# Side-chain replacements in a nanobody against FliS

The target was FliS from Chromatiales, a chaperone involved in flagellar secretion. The binding site was a largely helical surface on which acidic side chains and several arginines accompanied a patch of tyrosine and leucines.

Target sequence: MRANPYAQYQSIDLEAKVESASPHGLIGMLYEGFLTRVAQAKAAMLAGNFEQKGINVTKAHNILGGLKDGLNPEHSPELAERLGELYDYCQRRLLDASAQRDAEGFDEVASLIRDIKEAWDAIEPEVAQMAQAS

Starting nanobody: QLQLVETGGGLVKPGGSLRLSCVVSGFKLSRYAMAWVRQAPGKELEWVSSILATANRTYYEDSVKGRFTISTDNAKNTLYLQMSSLKPEDTAVYYCARALKLRPGINADHWGQGTQVTVSS

Modelled complex:
Amino acid sequence: MRANPYAQYQSIDLEAKVESASPHGLIGMLYEGFLTRVAQAKAAMLAGNFEQKGINVTKAHNILGGLKDGLNPEHSPELAERLGELYDYCQRRLLDASAQRDAEGFDEVASLIRDIKEAWDAIEPEVAQMAQAS
Amino acid sequence: QLQLVETGGGLVKPGGSLRLSCVVSGFKLSRYAMAWVRQAPGKELEWVSSILATANRTYYEDSVKGRFTISTDNAKNTLYLQMSSLKPEDTAVYYCARALKLRPGINADHWGQGTQVTVSS
């Protein structure tokens, strides 16, 4: 696994699903989870359910924390720095958007992370091809 | 401790160009949304352009699209506004700001002193 600090997010399926899930796929699931939590926070806020907004904001913030902790600067220090700075910005913006009840702020962080997820997903075929050279 | 210092303003004829610079100290500008905001004489502040360097995201107010370019040099911790095809209505004091949002809106926690741009017809 490329970013093994994410191992605690792999659930009980350490048997078959862990072997079938690549490190690339696990990070992709974190991006998807973040986007889901932000969408749920926004929907809860617009419905006046500020307790559920807060729960989903906290979970989204923790996902960014996990992504940030999993960065490996040895492989590409410039890329790791850029991603870390982006995750930091998104965490700050997310908390501010929640405190100010600013739906635009949720859309902003979602858009930023969606761009990264799209770039990340575009790598997967190349990573799978490289893995067959074992 | 935090400082934003604008330079590069001046008097220019319509159709001319200027490049504004904002040297930032006390924080890494690549970690924040940065903005240019202007105020024409007797008018309210108007957002001009924003950048989030770490995401390569830029936004422009409609009246400056295609004429102005926001950019950064992260190694020099400096924000730029390249202005071309300047018009008399671009006459204003231009401020560098650390923005809370990328999108339009004046919601910044730190400001520079401003630099005057005058486009005389």

All structures and binding outcomes described here came from computation, and none was measured. Residues are numbered sequentially along each chain, not by an antibody scheme.

All three binding loops met the target. CDR1 lay against target Glu85, Tyr89 and Arg92, CDR2 reached from Arg82 to Asp115, and CDR3 sat near Arg93 and Asp102. Each mutant was made from the best design so far, called the baseline, and compared with it.

## 1. S30A+A55G+L100T+R103Y

Binder Ser30 hydrogen-bonded to target Glu85. The other three residues made only light contact with the target: Ala55 with Leu86 and Leu112, Leu100 with Tyr89 and Arg93, and Arg103 with Glu104.

These replacements left predicted affinity far lower, and the baseline stood. No reliable bound arrangement emerged, so contacts could not explain the loss.

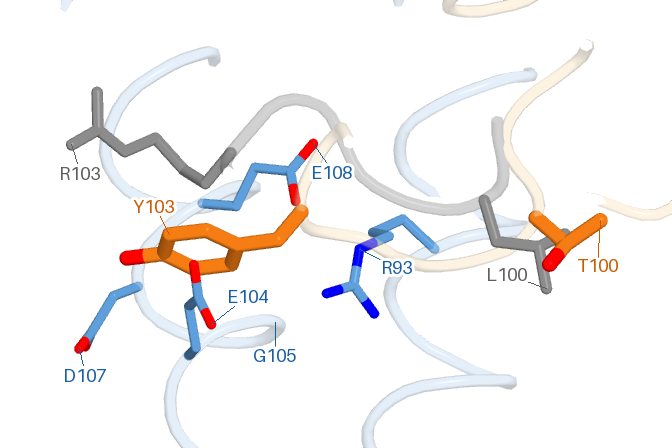
R103Y and L100T overlaid on the earlier pose, with old side chains gray, new ones orange and target residues, including Arg93, Glu104 and Glu108, blue. Only one of the repeated predictions is pictured each time, with dashes for its possible hydrogen bonds; the description keeps to bonds found in a majority of the models.

## 2. A33W+L102K

Ala33 in CDR1 rested against target Tyr89, while Leu102 in CDR3 grazed target Tyr89 and Glu108.

Judged against the baseline, this mutant's modelled hold was far looser, and it was dropped. Its placement was uncertain. Tryptophan may have crowded Tyr89, although the lysine could also have been responsible.

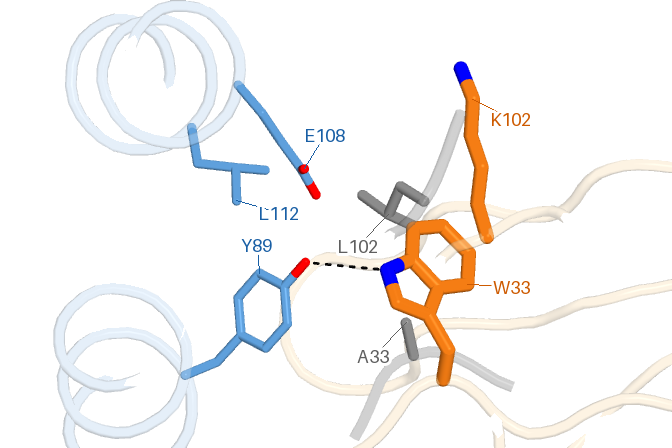
A33W and L102K beside target Tyr89, Glu108 and Leu112.

## 3. L100R

Arginine replaced CDR3's Leu100, which had lightly touched target Tyr89 and Arg93.

L100R left the computed hold far looser and was not kept. Repulsion from target Arg93 in this version of the loop was conceivable, but there was no dependable complex in which to check it.

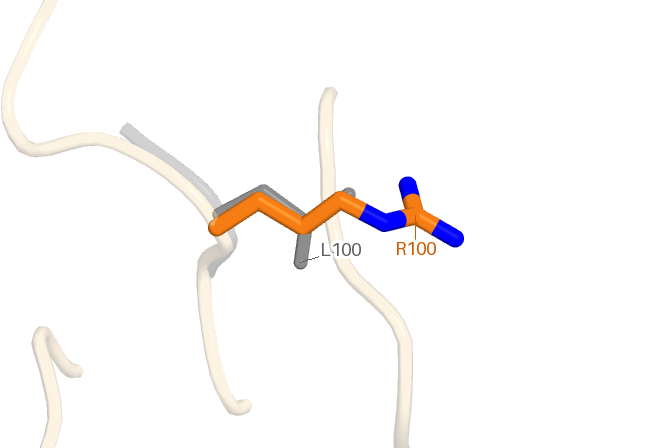
L100R overlaid on the earlier pose, with no target residue near enough to draw.

## 4. R31W+Y32D+R57Y+L100D

In CDR1, Arg31 lay against target Glu85 and made a backbone hydrogen bond to Arg92, which binder Tyr32 also touched. CDR2's Arg57 engaged target Ser111, Leu112 and Asp115, whereas binder Leu100 made little contact.

Predicted binding deteriorated sharply, so the baseline stayed. The mutant could not be placed convincingly. Removing two arginines and adding two aspartates probably suited this acidic surface poorly.

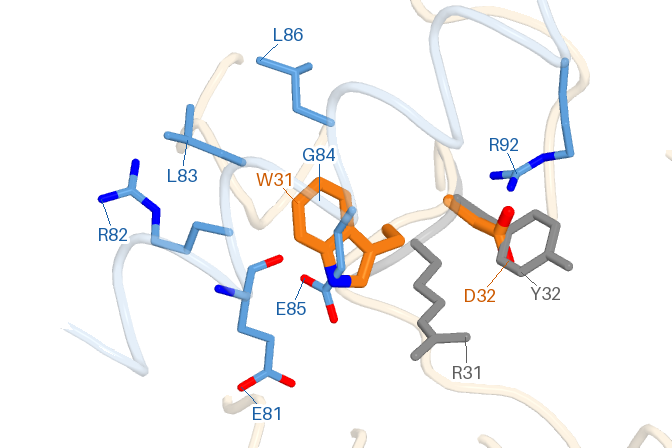
R31W and Y32D overlaid on the earlier pose, near target Glu81, Arg82, Glu85 and Arg92.

## 5. R31L+L102I

Binder Arg31 contacted target Glu85 and Arg92, and binder Leu102 brushed target Tyr89 and Glu108.

The prediction was that R31L+L102I weakened binding, and it was set aside. Leu31 preserved the arginine's contacts and Ile102 settled against target Glu108, but binder Ala33 lost its packing with Tyr89. That indirect loss may have outweighed the local gain.

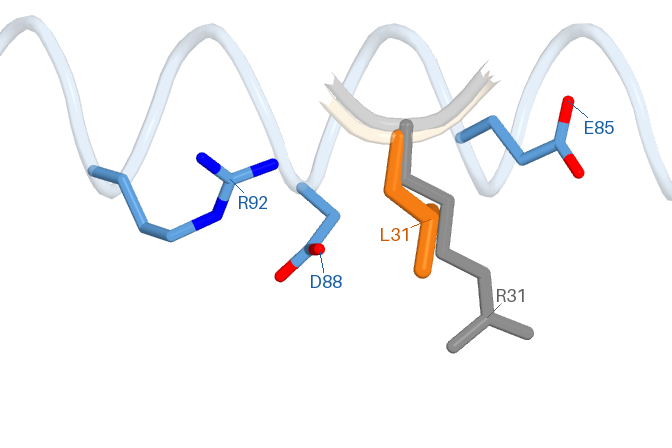
R31L with target Glu85, Asp88 and Arg92.

## 6. S30R

Ser30 in CDR1, a hydrogen-bond partner of target Glu85, became arginine.

S30R appeared to leave predicted affinity lower, and the baseline was retained. Arg30 formed salt bridges with target Glu81 and Glu85, but it approached the positive Arg82, and binder Lys28 lost its bridge to Glu81. In this setting the new charge seemingly competed with a neighbour while also meeting repulsion.

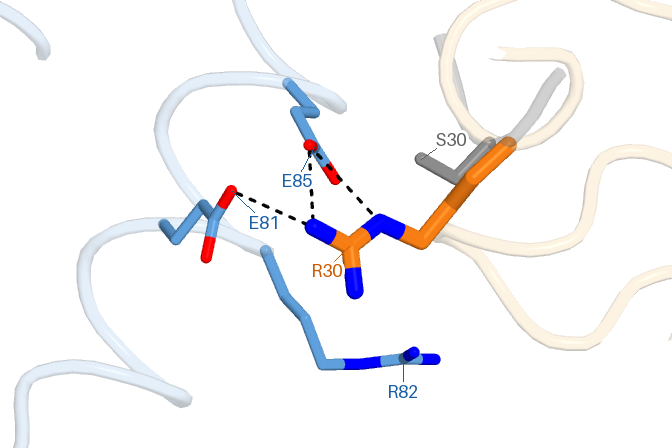
S30R among target Glu81, Arg82 and Glu85.

## 7. K101M+R103H

In CDR3, Lys101 formed a salt bridge with target Asp102 while lying against the like-charged Arg93. Binder Arg103 skimmed target Glu104.

Against the baseline, the mutant's expected hold was much looser, and it was discarded. No trustworthy pose was found. Losing positive charge near acidic residues might have mattered, but the two replacements could not be assessed separately.

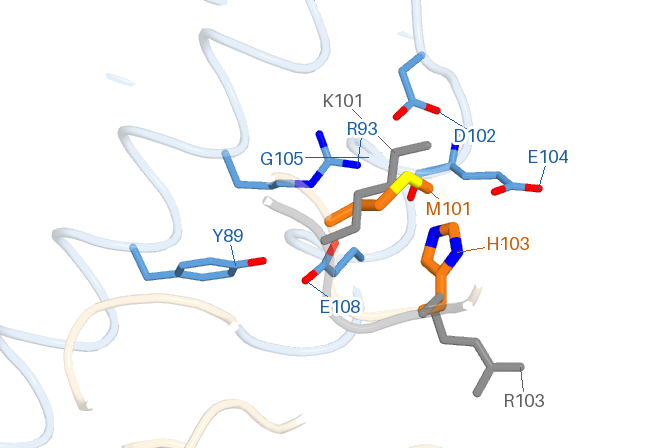
K101M and R103H near target Arg93, Asp102 and Glu104.

## 8. R31G+T54V

Binder Arg31 touched target Glu85 and Arg92. Thr54 in CDR2 hydrogen-bonded with target Arg82 and leaned on Glu85 and Leu86.

R31G+T54V left the modelled hold tighter, and this mutant became the baseline. Gly31 kept the backbone hydrogen bond to Arg92, which required no side chain. Val54, with a methyl in place of threonine's hydroxyl, packed against Arg82 and Leu86. A better nonpolar fit was plausible, though either replacement could have supplied the gain.

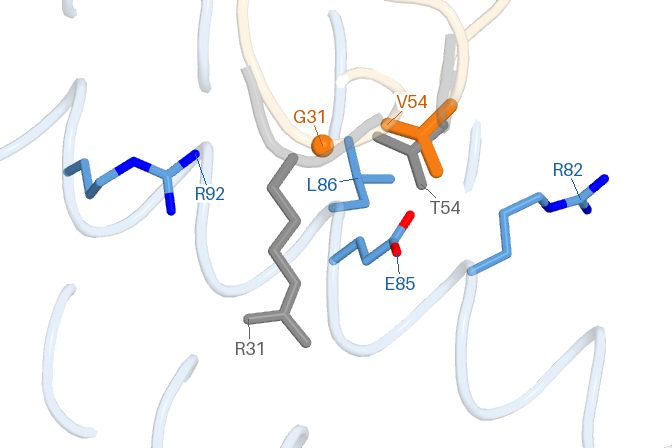
T54V and R31G with target Arg82, Glu85, Leu86 and Arg92.

## 9. S30R+Y32M+V54R+L100I

Binder Ser30 and Tyr32 met target Glu85 and Arg92, respectively. Binder Val54 sat against target Arg82 and Leu86, while Leu100 in CDR3 made only glancing contact.

Computed binding deteriorated greatly, and nothing was carried forward. The complex was too uncertain to interpret, although arginine at position 54 would presumably have fitted badly between a leucine and another arginine.

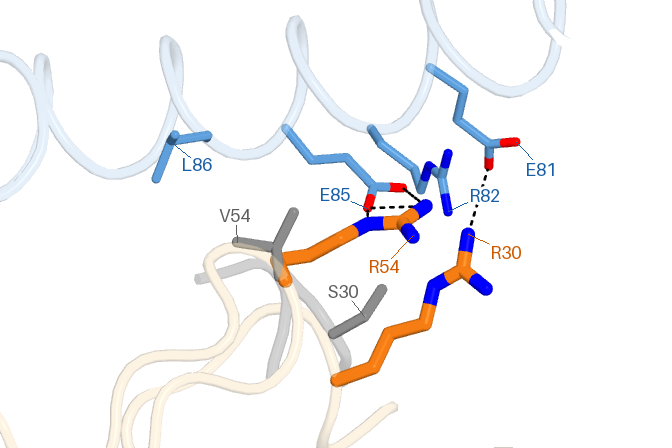
V54R and S30R beside target Glu81, Arg82, Glu85 and Leu86.

## 10. G31Y+K101W

Binder Gly31 bonded through its backbone to target Arg92, and binder Lys101 contacted target Arg93 and Asp102.

Together, the aromatic replacements yielded a far looser predicted binder, which was not kept. Their bulk may have prevented the loops from seating, but no credible pose was available to show this.

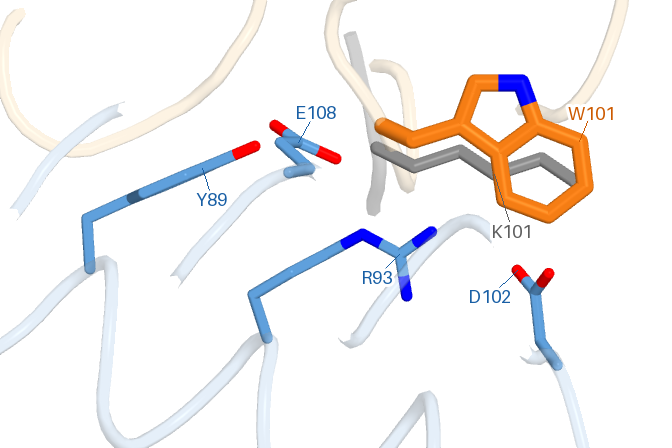
K101W with target Tyr89, Arg93, Asp102 and Glu108.

## 11. G31E+A55F

Gly31 in CDR1 held its backbone bond to target Arg92, and Ala55 in CDR2 just reached target Leu86 and Leu112.

G31E+A55F was expected to weaken binding severely, leaving the baseline in place. The binding geometry was unresolved. Glutamate might have been repelled by target Glu85, or phenylalanine might have lacked room beside the leucines.

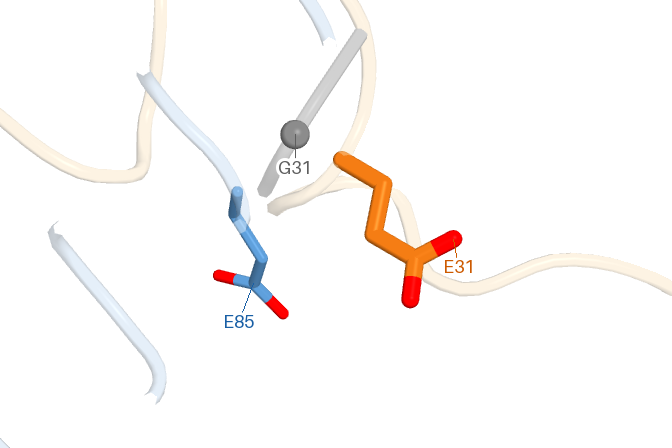
G31E next to target Glu85.

## 12. L52M+K101Q

Leu52 in CDR2 packed against target Tyr89 and Leu112. Binder Lys101 paired with target Asp102, close to Arg93.

L52M+K101Q left computed affinity lower and was dropped. Met52 retained Tyr89 but lost Leu112, and Gln101 made only faint contacts. Elsewhere, binder Val54 gained packing with target Glu85, and binder Leu102 a backbone hydrogen bond to Glu108. Losing leucine's branched shape was a possible cost, though it was not tested alone.

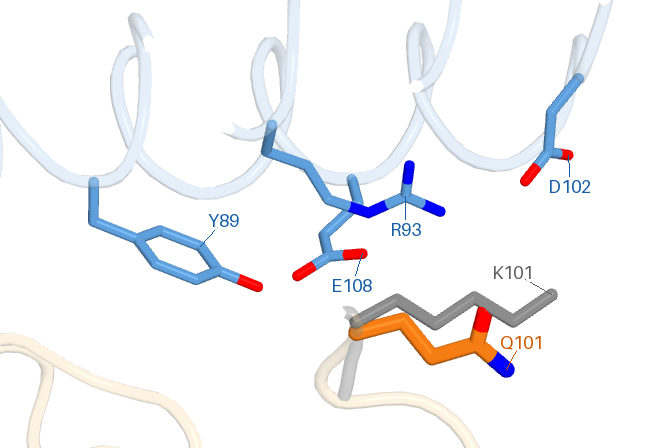
K101Q near target Tyr89, Arg93, Asp102 and Glu108.

## 13. R57V

Arg57 in CDR2 hydrogen-bonded to the backbone and side chain of target Ser111, lay against Leu112 and formed a salt bridge with Asp115.

Compared with the baseline, the mutant's predicted hold was looser, so arginine stayed. Val57 managed only a slight touch on Leu112. A short nonpolar side chain could supply neither the hydrogen bonds nor the charge, which likely explained the loss.

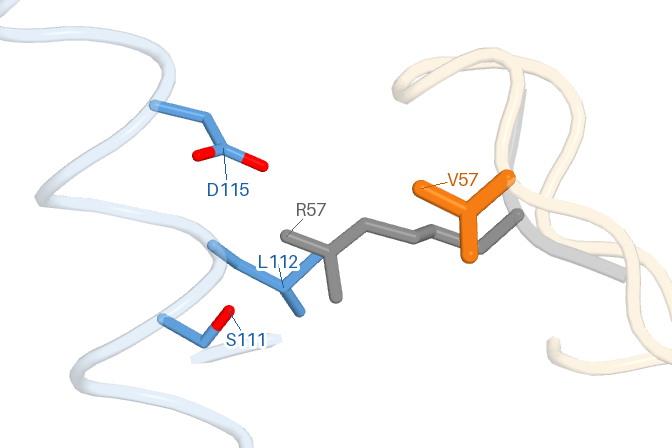
R57V facing target Ser111, Leu112 and Asp115.

## 14. K28R+R103K

Lys28 in CDR1 formed salt bridges with target Glu81 and Glu85, and Arg103 in CDR3 rested on target Glu104.

K28R+R103K left the modelled hold about as it was, and the baseline did not change. Arg28 made the same bridges, while Lys103 had no persistent contact. Apparently either positive residue served at position 28, and the contact at 103 mattered little.

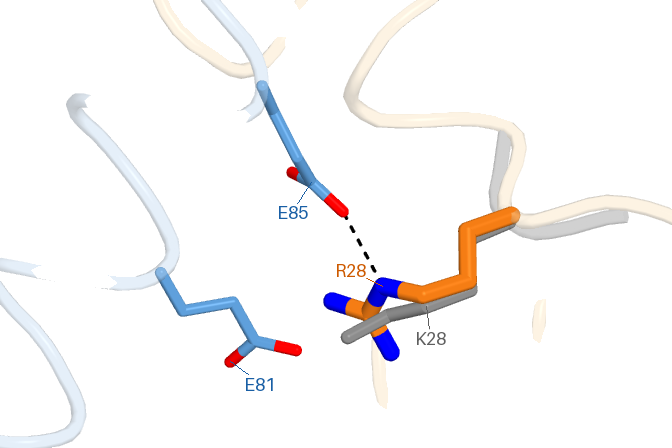
K28R with target Glu81 and Glu85.

## 15. K101G

This replacement removed the side chain of binder Lys101, which had bridged to target Asp102 while pressing against Arg93.

Predicted binding improved, and K101G entered the baseline. Gly101 only grazed target Tyr89, Arg93 and Glu108. Relief of repulsion from Arg93, or greater freedom in the loop, may have been worth more than the salt bridge. Methionine, tryptophan and glutamine had also removed the charge, but each was bulkier and came with a second replacement.

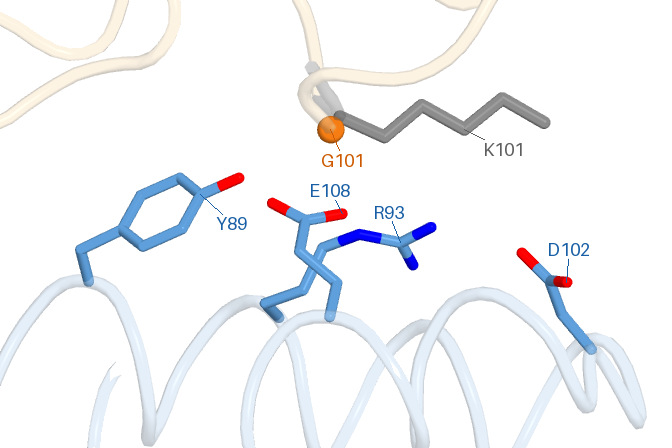
K101G beside target Tyr89, Arg93, Asp102 and Glu108.

## 16. A33Y+L102H

Binder Ala33 lay on target Tyr89. Binder Leu102 packed against target Glu108 and made a backbone hydrogen bond to it.

A33Y+L102H yielded a much looser binder in the prediction and was discarded. Tyr33 touched Tyr89 and Glu108 and hydrogen-bonded to the latter, but His102 lost Glu108 and merely brushed target Glu104. The larger residue at 33 may have displaced CDR3, or histidine may simply have been a poor substitute.

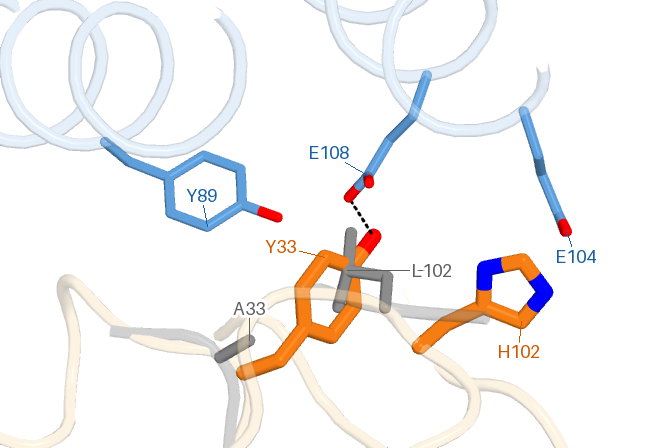
A33Y and L102H with target Tyr89, Glu104 and Glu108.

## 17. S30R+L100R+R103P+G105S

Binder Ser30 hydrogen-bonded to target Glu85. In CDR3, Leu100 lightly touched target Tyr89, Arg93 and Asp96, Arg103 skimmed target Glu104 and Glu108, and Gly105 had no lasting contact.

The combination was predicted to strengthen binding and became the baseline. Arg30 formed salt bridges with target Glu78 and Glu85 and packed against Arg82, although binder Lys28 lost Glu85. Arg100 paired with target Asp96, and Ser105 hydrogen-bonded to target Asp102. Pro103 had no stable partner, but its neighbour Pro104 now rested on target Glu104.

S30R and L100R had each lowered predicted affinity when made alone in the starting design. Perhaps Gly31, Gly101 and Pro103 reshaped the loops so that the arginines reached new partners, but no mutant isolated the cause.

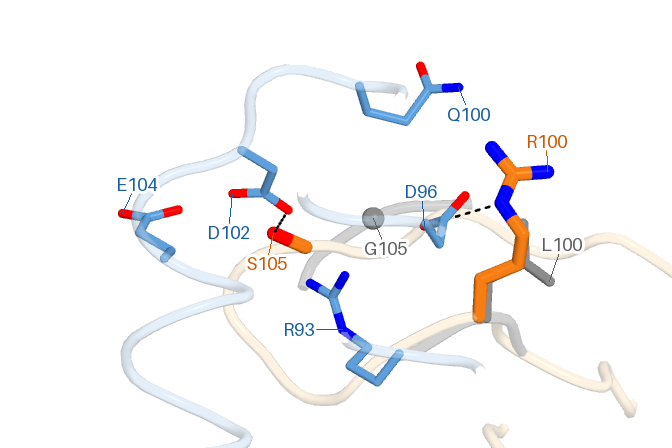
L100R and G105S near target Arg93, Asp96, Asp102 and Glu104.

## The resulting design and what FliS favored

Mutant 17 was the best overall, with far stronger predicted binding than the start. It carried S30R+R31G+T54V+L100R+K101G+R103P+G105S.

Final sequence: QLQLVETGGGLVKPGGSLRLSCVVSGFKLRGYAMAWVRQAPGKELEWVSSILAVANRTYYEDSVKGRFTISTDNAKNTLYLQMSSLKPEDTAVYYCARARGLPPSINADHWGQGTQVTVSS

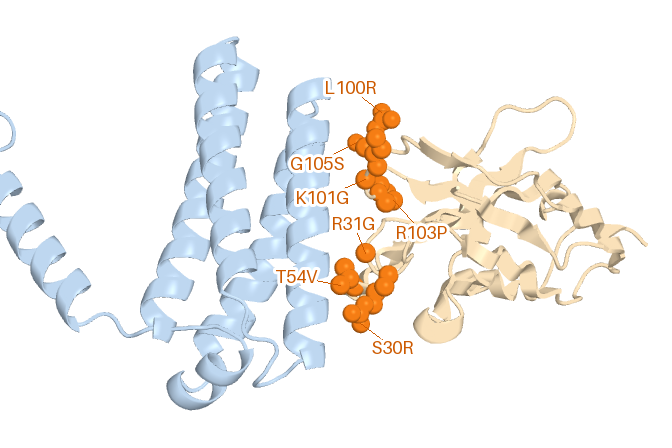
The whole final complex, with the target pale blue, the binder pale orange and side chains that differ from the start as orange spheres.

The predictions favored positive side chains that could reach the target's acids: lysine or arginine at binder position 28 for Glu81, and arginine at 57 for Asp115 and Ser111. Arginines at 30, for Glu78 and Glu85, and at 100, for Asp96, were favored only in the final combination, along with Pro103 and a serine at 105 facing target Asp102.

The favored packing came from modest nonpolar side chains, with binder Ala33, Leu52 and Val54 covering target Tyr89, Leu112 and Leu86. Binder Leu102 and Pro104 lay against target Glu108 and Glu104. Binder Tyr32 and the backbone of Gly31 held target Arg92, and glycine was preferred to lysine at 101, beside target Arg93.

The predictions argued against replacing binder Arg57 with a short nonpolar residue. They also disfavored mutants with aromatics at 31, 33, 55 or 101, acids at 31, 32 or 100, or arginine at 54, although all of these were tested alongside other replacements. Overall, they favored compact packing around the target's tyrosine and leucines, with positive charges placed to meet its carboxylates while avoiding the charged tips of its arginines.